Mutating a minibinder against the Pho radA intein

The target is the Pho radA intein from Pyrococcus horikoshii: AFARDTEVYYENDTVPHMESIEEMYSKYASMNGELPFDNGYAVPLDNVFVYTLDIASGEIKKTRASYIYREKVEKLIEIKLSSGYSLKVTPSHPVLLFRDGLQWVPAAEVKPGDVVVGVREEVLRRRIISKGELEFHEVSSVRIIDYNNWVYDLVIPETHNFIAPNGLVLHNAQ

Starting binder: MYENLNPSSKRLAKAAAGVYFMWAQADGLDFEEAKEFFLSHQSNLTDEEIDAVIELLREKHEEAAQ

The two are predicted to dock like this:
Amino acid sequence: AFARDTEVYYENDTVPHMESIEEMYSKYASMNGELPFDNGYAVPLDNVFVYTLDIASGEIKKTRASYIYREKVEKLIEIKLSSGYSLKVTPSHPVLLFRDGLQWVPAAEVKPGDVVVGVREEVLRRRIISKGELEFHEVSSVRIIDYNNWVYDLVIPETHNFIAPNGLVLHNAQ
Amino acid sequence: MYENLNPSSKRLAKAAAGVYFMWAQADGLDFEEAKEFFLSHQSNLTDEEIDAVIELLREKHEEAAQ
Repeated sequence: AFARDTEVYYENDTVPHMESIEEMYSKYASMNGELPFDNGYAVPLDNVFVYTLDIASGEIKKTRASYIYREKVEKLIEIKLSSGYSLKVTPSHPVLLFRDGLQWVPAAEVKPGDVVVGVREEVLRRRIISKGELEFHEVSSVRIIDYNNWVYDLVIPETHNFIAPNGLVLHNAQ
Repeated sequence: MYENLNPSSKRLAKAAAGVYFMWAQADGLDFEEAKEFFLSHQSNLTDEEIDAVIELLREKHEEAAQ
């Protein structure tokens, strides 16, 4: 799950939106209500789509998001990348790395020098269905941070990932 | 080429070669097709890193042909 300030891109009835994942949660919770789910709460989504990477083929396509989720946690892992981007996630949250092949690696196991695989940020700006549009980011630092707040996730049933506005490929941990 | 890169550039080149080779194999592409695919789709690598990726792709395709 992601820190509340994590930017997300999604389309609702073909209309693009880009905002923090907390803002997205609050919007849909006010419209649809939230229900207890796992260790937190979930809000059903209708006609919400995200860009996703098919890991096996390298295709970038749109897929449905079914739920948005939140729970409270005490600590996060902050991963800083050579590109200047950062990611703040729960310790067990999978991160897409290349080590000896593409792997989903828990954030707590990520180390400096690892290579995070994402897509070119132009993909979302251009709204392109494409293949092989990758960017590679070296991990510069990893640290545990005190957070004591809500974390959020999207549920992507078909592919279990979605593409952030900065091109990072984000796993849905739920 | 690859041998002359700094450690960070070596890691990036190795990762790119690994991913593009994996996808080329899945699509049944030969080296020249994989090279053209990589060159038309990469965006954040230096010229030296690109040259190293091509060198590594060639080596991977040669090894797979044995």

All structures are computed, and each reported effect rests on a model's assessment of the interface rather than on measurement.

1. Problem: The starting binder is our template, the best design so far. In its first helix, R11 salt-bridges target E138, L12 touches target V115 and F136, and Y20 hydrogen-bonds to the target's G132 backbone. What does R11I/L12F/Y20F do? Solution: It is predicted to impair binding greatly. No reliable pose emerges, though losing both a charge and a hydroxyl plausibly removes polar anchors.

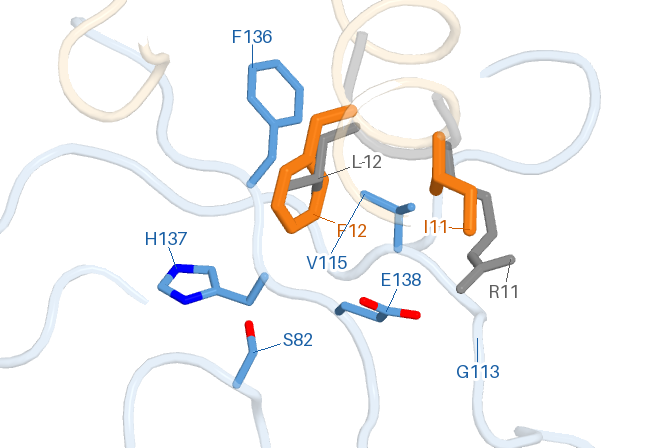
L12F and R11I near target V115, F136 and E138, with old side chains gray, new ones orange and target residues blue. The close-ups each come from a single predicted structure, whose polar contacts are dashed; only those that persist from model to model count as bonds in the text.

2. Problem: Binder K14 grazes target F98, and A16 rests against target F136. How does K14R/A16Y fare? Solution: It underperforms in silico. Y16 reaches target L134 and bonds to the F136 backbone, but binder L12, A15 and Y20 lose packing, so the ring may displace its neighbors.

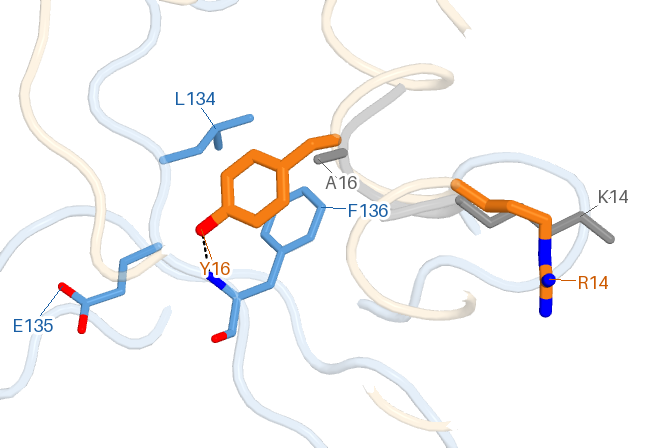
A16Y and K14R with target L134, E135 and F136.

3. Problem: Binder R11 pairs with target E138, F37 in the second helix covers target K131 and G132, and loop residue L45 brushes target F136. What follows from R11K/F37T/L45R? Solution: A large predicted loss. K11 keeps the salt bridge, but T37 loses contact and binder N44 drops its backbone bond, suggesting that the charge alone cannot hold the interface.

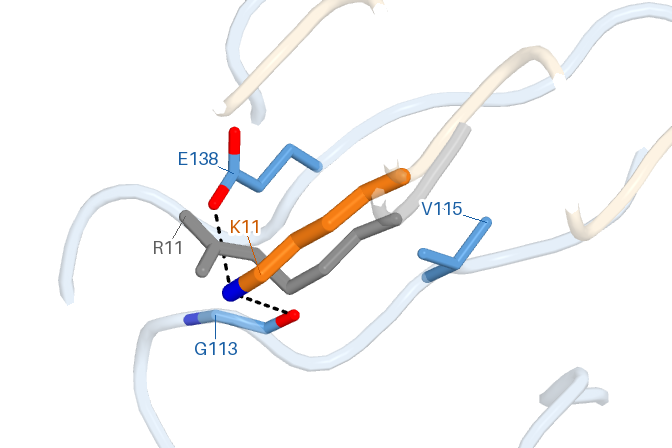
R11K with target G113, V115 and E138.

4. Problem: In the first helix, W23 bonds to the target's I55 backbone and touches S57, G58, G132 and L134. Binder loop residue H41 bonds to the target's K131 backbone. And W23F/H41R? Solution: This mutant is a better predicted binder and becomes the template. F23 gives up the hydrogen bond but adds target A56, while R41 preserves the histidine's contacts. The smaller ring may fit better, though neither mutation is tested alone.

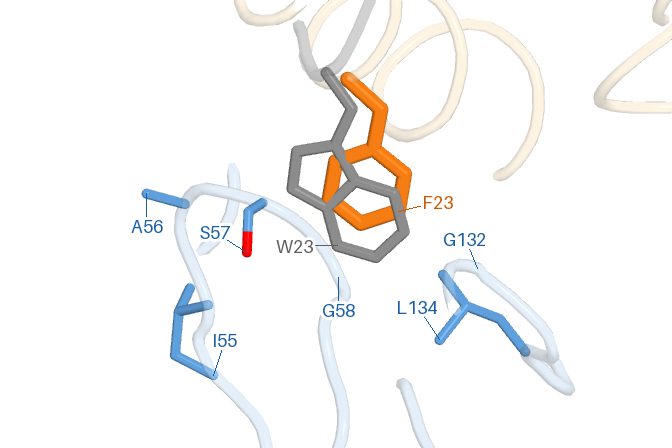
W23F among target I55, A56, S57, G58 and L134.

5. Problem: Binder V19 sits among target F98, L102, L134 and F136, while R11 and D27 pair with target E138 and K131. What about R11T/V19Y/D27Q? Solution: It underperforms badly in silico, with no dependable pose. Both salt bridges become impossible, and tyrosine may overfill the valine's hydrophobic site.

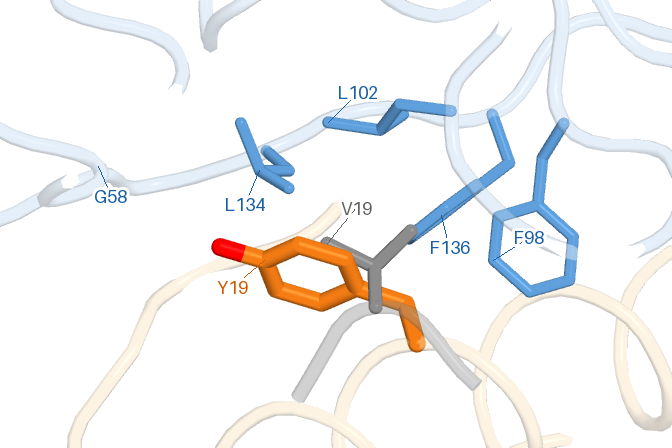
V19Y with target F98, L102, L134 and F136.

6. Problem: Along the first helix, M22 touches target L102 and A26 skims target A56. Binder R58, in the third helix, has no lasting target contact. What comes of M22Q/A26E/R58E? Solution: A predicted gain, and all three mutations join the template. Q22 bonds to the target's I55 backbone, E26 lies against target A56 and S57, and binder R41 gains a salt bridge to target E133. Polar side chains seem to suit this loop edge, although the credit cannot be divided.

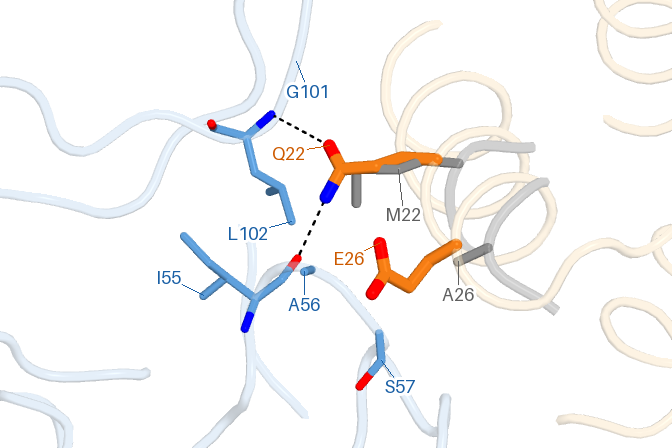
M22Q and A26E beside target I55, A56, S57 and L102.

7. Problem: In the first helix, A15 meets target F98 and V115, and G18 lies just within reach of F98. How does A15Y/G18Y compare? Solution: It is a far poorer predicted binder, and the model cannot place it confidently. Two rings probably leave the helix no room to approach the target's strands.

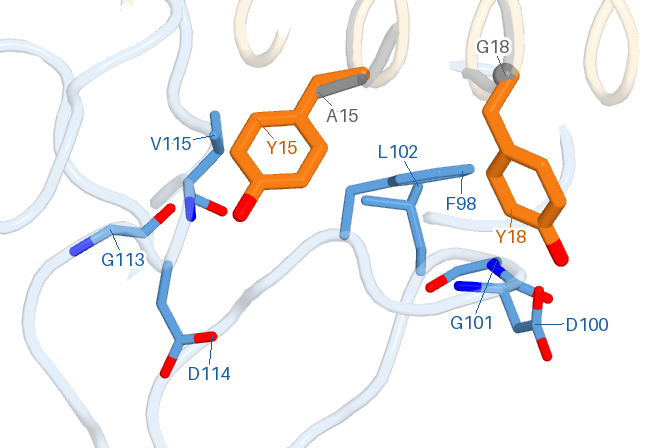
A15Y and G18Y, laid onto the earlier pose, near target F98, L102 and V115.

8. Problem: Binder G18 grazes target F98, F23 spans target A56, S57, G58, L102 and L134, and L39 makes no steady contact. What does G18S/F23W/L39K bring? Solution: Binding is predicted to suffer sharply. S18 touches target F98 and W23 bonds to the A56 backbone, but binder Q22 loses its hydrogen bond and V19 and E26 lose packing. The added bulk may shift the helix.

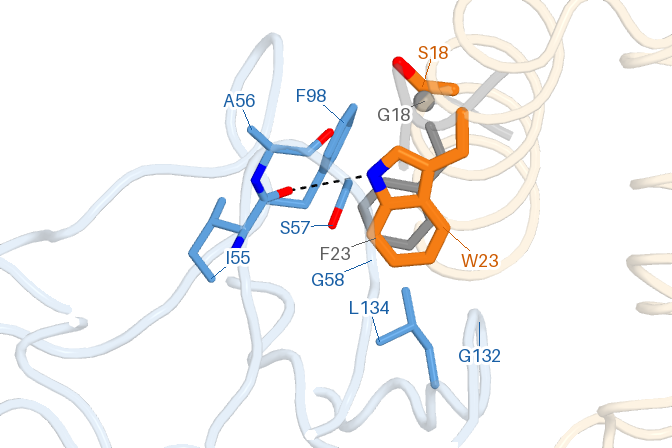
F23W and G18S with target A56, S57, F98 and L134.

9. Problem: Binder R11 pairs with target E138, A15 faces target F98 and V115, and loop residue N44 bonds to the target's F136 backbone. What happens with R11M/A15I/N44Q? Solution: A large predicted loss, without a trustworthy pose. Methionine cannot form the salt bridge, and isoleucine may crowd a close approach.

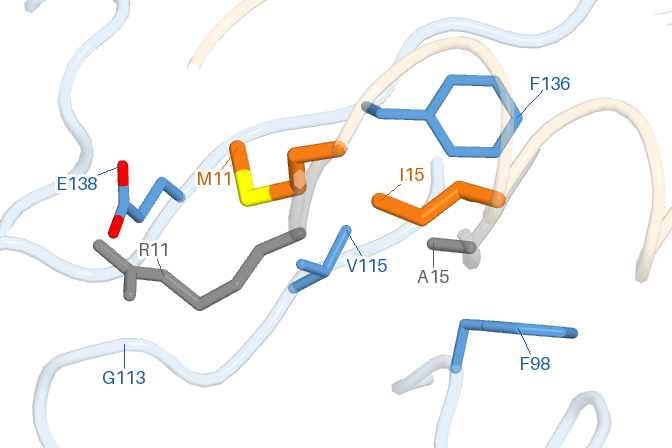
A15I and R11M near target F98, V115 and E138.

10. Problem: Binder V19 occupies the hydrophobic patch, D27 pairs with target K131, and R41 now bonds to target S130, K131 and E133. How does V19L/D27P/R41Y perform? Solution: It falls far below the template in silico. L19 additionally reaches target V117, but the salt bridges from positions 27 and 41 vanish, and proline may distort the helix. Those costs probably outweigh the extra packing.

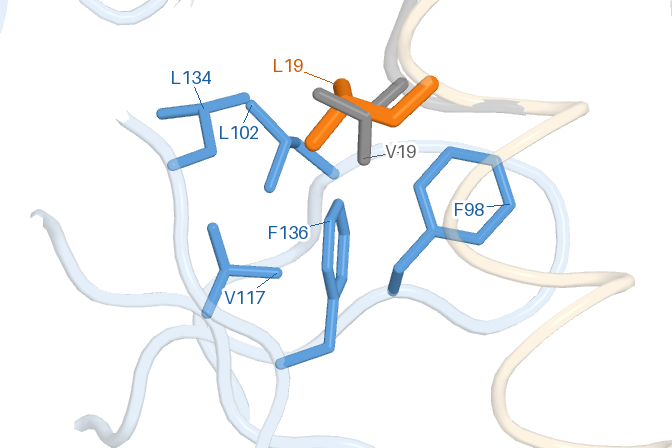
V19L among target F98, L102, V117, L134 and F136.

11. Problem: Binder S8, early in the first helix, hydrogen-bonds to target E138, and F23 lies between target residues 56–58 and L134. What is the effect of S8K/F23N? Solution: It is predicted to impair binding severely. K8 touches E138 without a salt bridge, and N23 trades the ring's packing for a bond to target K131. This site apparently needs a broad nonpolar surface.

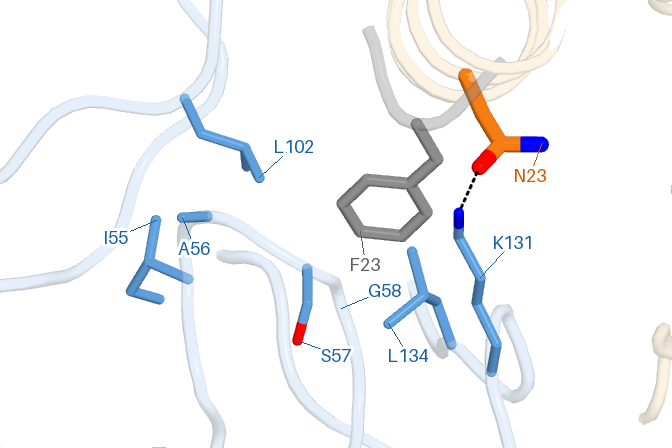
F23N with target A56, S57, G58, K131 and L134.

12. Problem: Binder L12 touches target V115 and F136, Q22 bonds to the target's I55 backbone, and R41 grips target residues 130–133. Where does L12F/Q22R/R41L land? Solution: It is a much poorer predicted binder. F12 extends to target H137 and E138, but binder V19 and Y20 lose contact with F136. Neither R22 nor L41 keeps its predecessor's polar bonds, which may add to the cost.

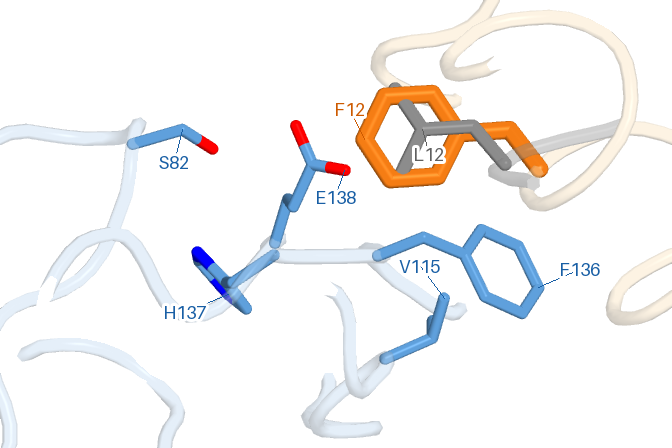
L12F with target V115, F136, H137 and E138.

13. Problem: Binder S8 bonds to target E138, D27 to target K131, and N44 to the target's F136 backbone. What about S8G/D27A/N44Y? Solution: The predicted loss is large. Y44 keeps the backbone bond and adds packing on F136, but G8 and A27 cannot make their polar links, and binder R41 loses its salt bridge. The missing links are the likelier cause.

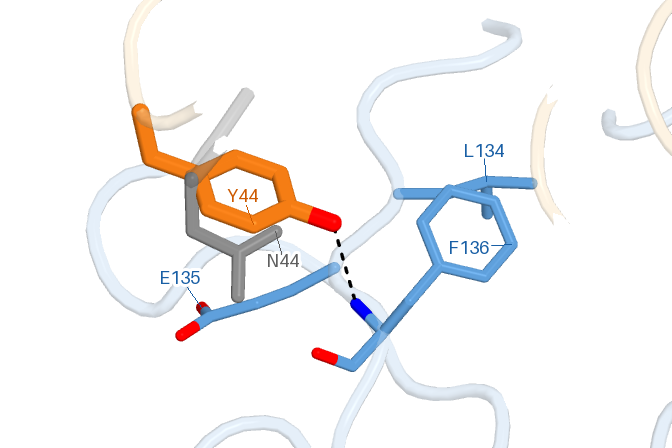
N44Y beside target L134, E135 and F136.

14. Problem: Binder G18 sits near target F98, and R41 engages target S130 through E133. How does G18S/R41G fare? Solution: It underperforms heavily in silico. S18 takes up contact with F98 as binder V19 loses it, and G41 only brushes the target. Both the lost arginine bonds and a more flexible loop could contribute.

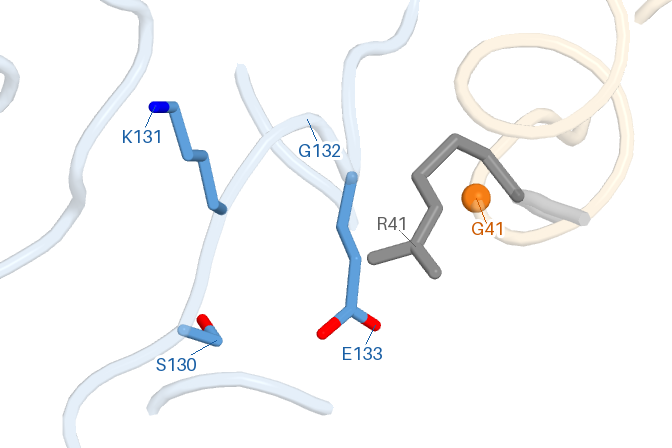
R41G with target S130, K131, G132 and E133.

15. Problem: In the binder's loop, Q42 hydrogen-bonds to target R120 and E133, and N44 to the target's F136 backbone. What does Q42V/N44V do? Solution: It is predicted to impair binding markedly. V42 loses steady contact, and V44 only touches target E135. With both mutations in one loop, its polar amides appear important, at least together.

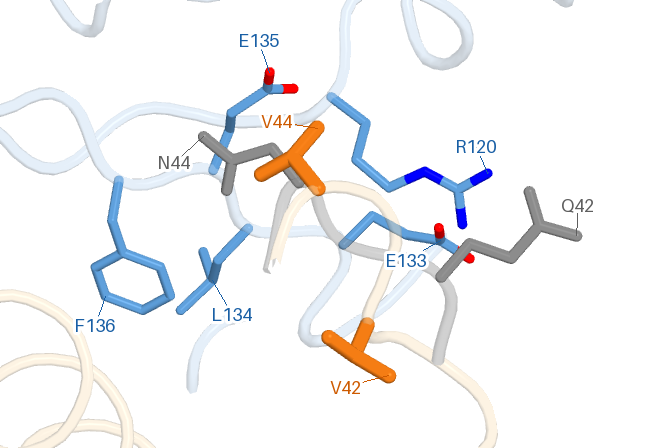
N44V and Q42V near target R120, E133, E135 and F136.

16. Problem: Binder A15 meets target F98 and V115, F23 covers target G58 and L134, and R41 pairs with target E133. What follows from A15W/F23L/R41S? Solution: A far poorer predicted binder, lacking a credible pose. Crowding by tryptophan would fit the other enlargements at position 15, but the lost ring and charge could matter too.

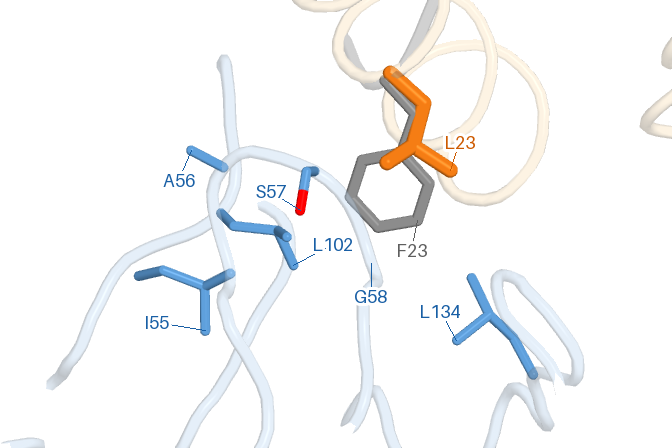
F23L, laid onto the earlier pose, with target A56, S57, G58 and L134.

17. Problem: Binder F23 and E26 both lie against target A56 and S57, and L45 skims target F136. How does F23L/E26L/L45M compare? Solution: It underperforms in silico. Both leucines make only glancing contact, M45 makes no steady one, and binder Q22 loses its hydrogen bond. Hydrophobicity seems insufficient here without the matching shape.

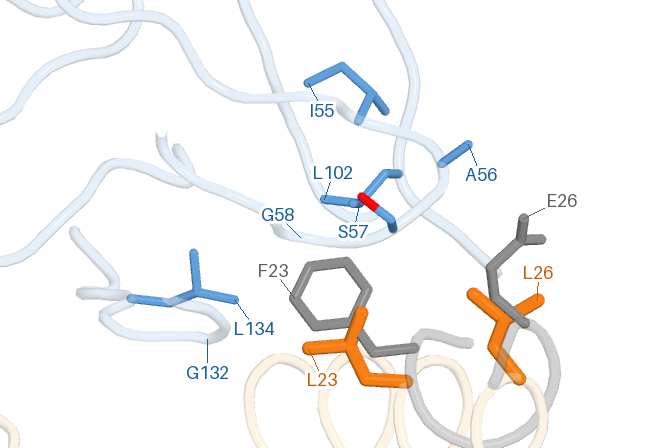
F23L and E26L near target A56, S57, G58 and L134.

18. Problem: Binder R11 and R41 pair with target E138 and E133, and Q22 bonds to the target's I55 backbone. What comes of R11I/Q22R/R41H? Solution: A large predicted loss. R22 keeps the backbone bond, but I11 hardly reaches the target and H41 touches only target G132. Losing both salt bridges is the likely reason.

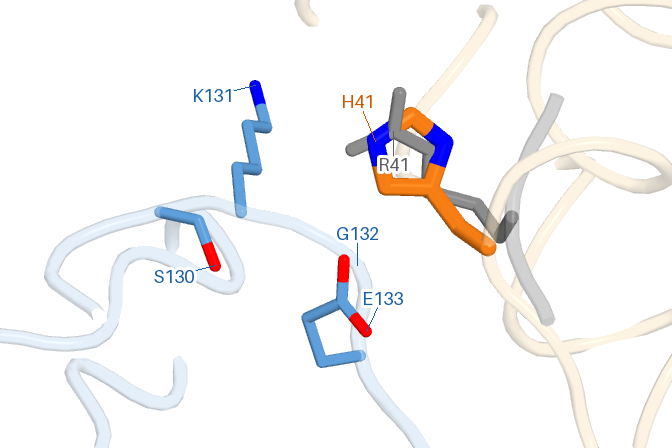
R41H with target S130, K131, G132 and E133.

The best design carries W23F/H41R and M22Q/A26E/R58E, and is a far better predicted binder than the start, with a confidently modelled interface: MYENLNPSSKRLAKAAAGVYFQFAQEDGLDFEEAKEFFLSRQSNLTDEEIDAVIELLEEKHEEAAQ

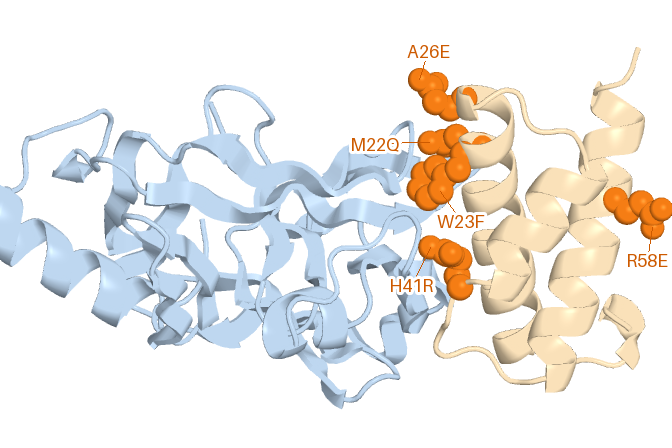
The final complex, with the target pale blue, the binder pale orange and side chains that differ from the start as orange spheres.

What does this target want? The predictions favor a helix that lays L12, A15, A16, V19 and Y20 closely over the target's hydrophobic F98, L102, V115, L134 and F136, with small residues at binder positions 15, 16 and 18. At position 23 they favor phenylalanine, flanked by polar Q22 and E26 against target residues 55–57.

Around that core, they favor complementary polar groups: binder S8 and R11 for target E138, D27 for target K131, and R41 for target E133. Binder F37 covers the target's K131–G132 loop, while Q42 and N44 supply hydrogen bonds to target R120 and the F136 backbone.

They disfavor bulk on the close-packed helix face, removal of the salt bridges, and nonpolar replacements in the binder's loop. Because every mutant combines mutations, these preferences for individual positions remain inferences.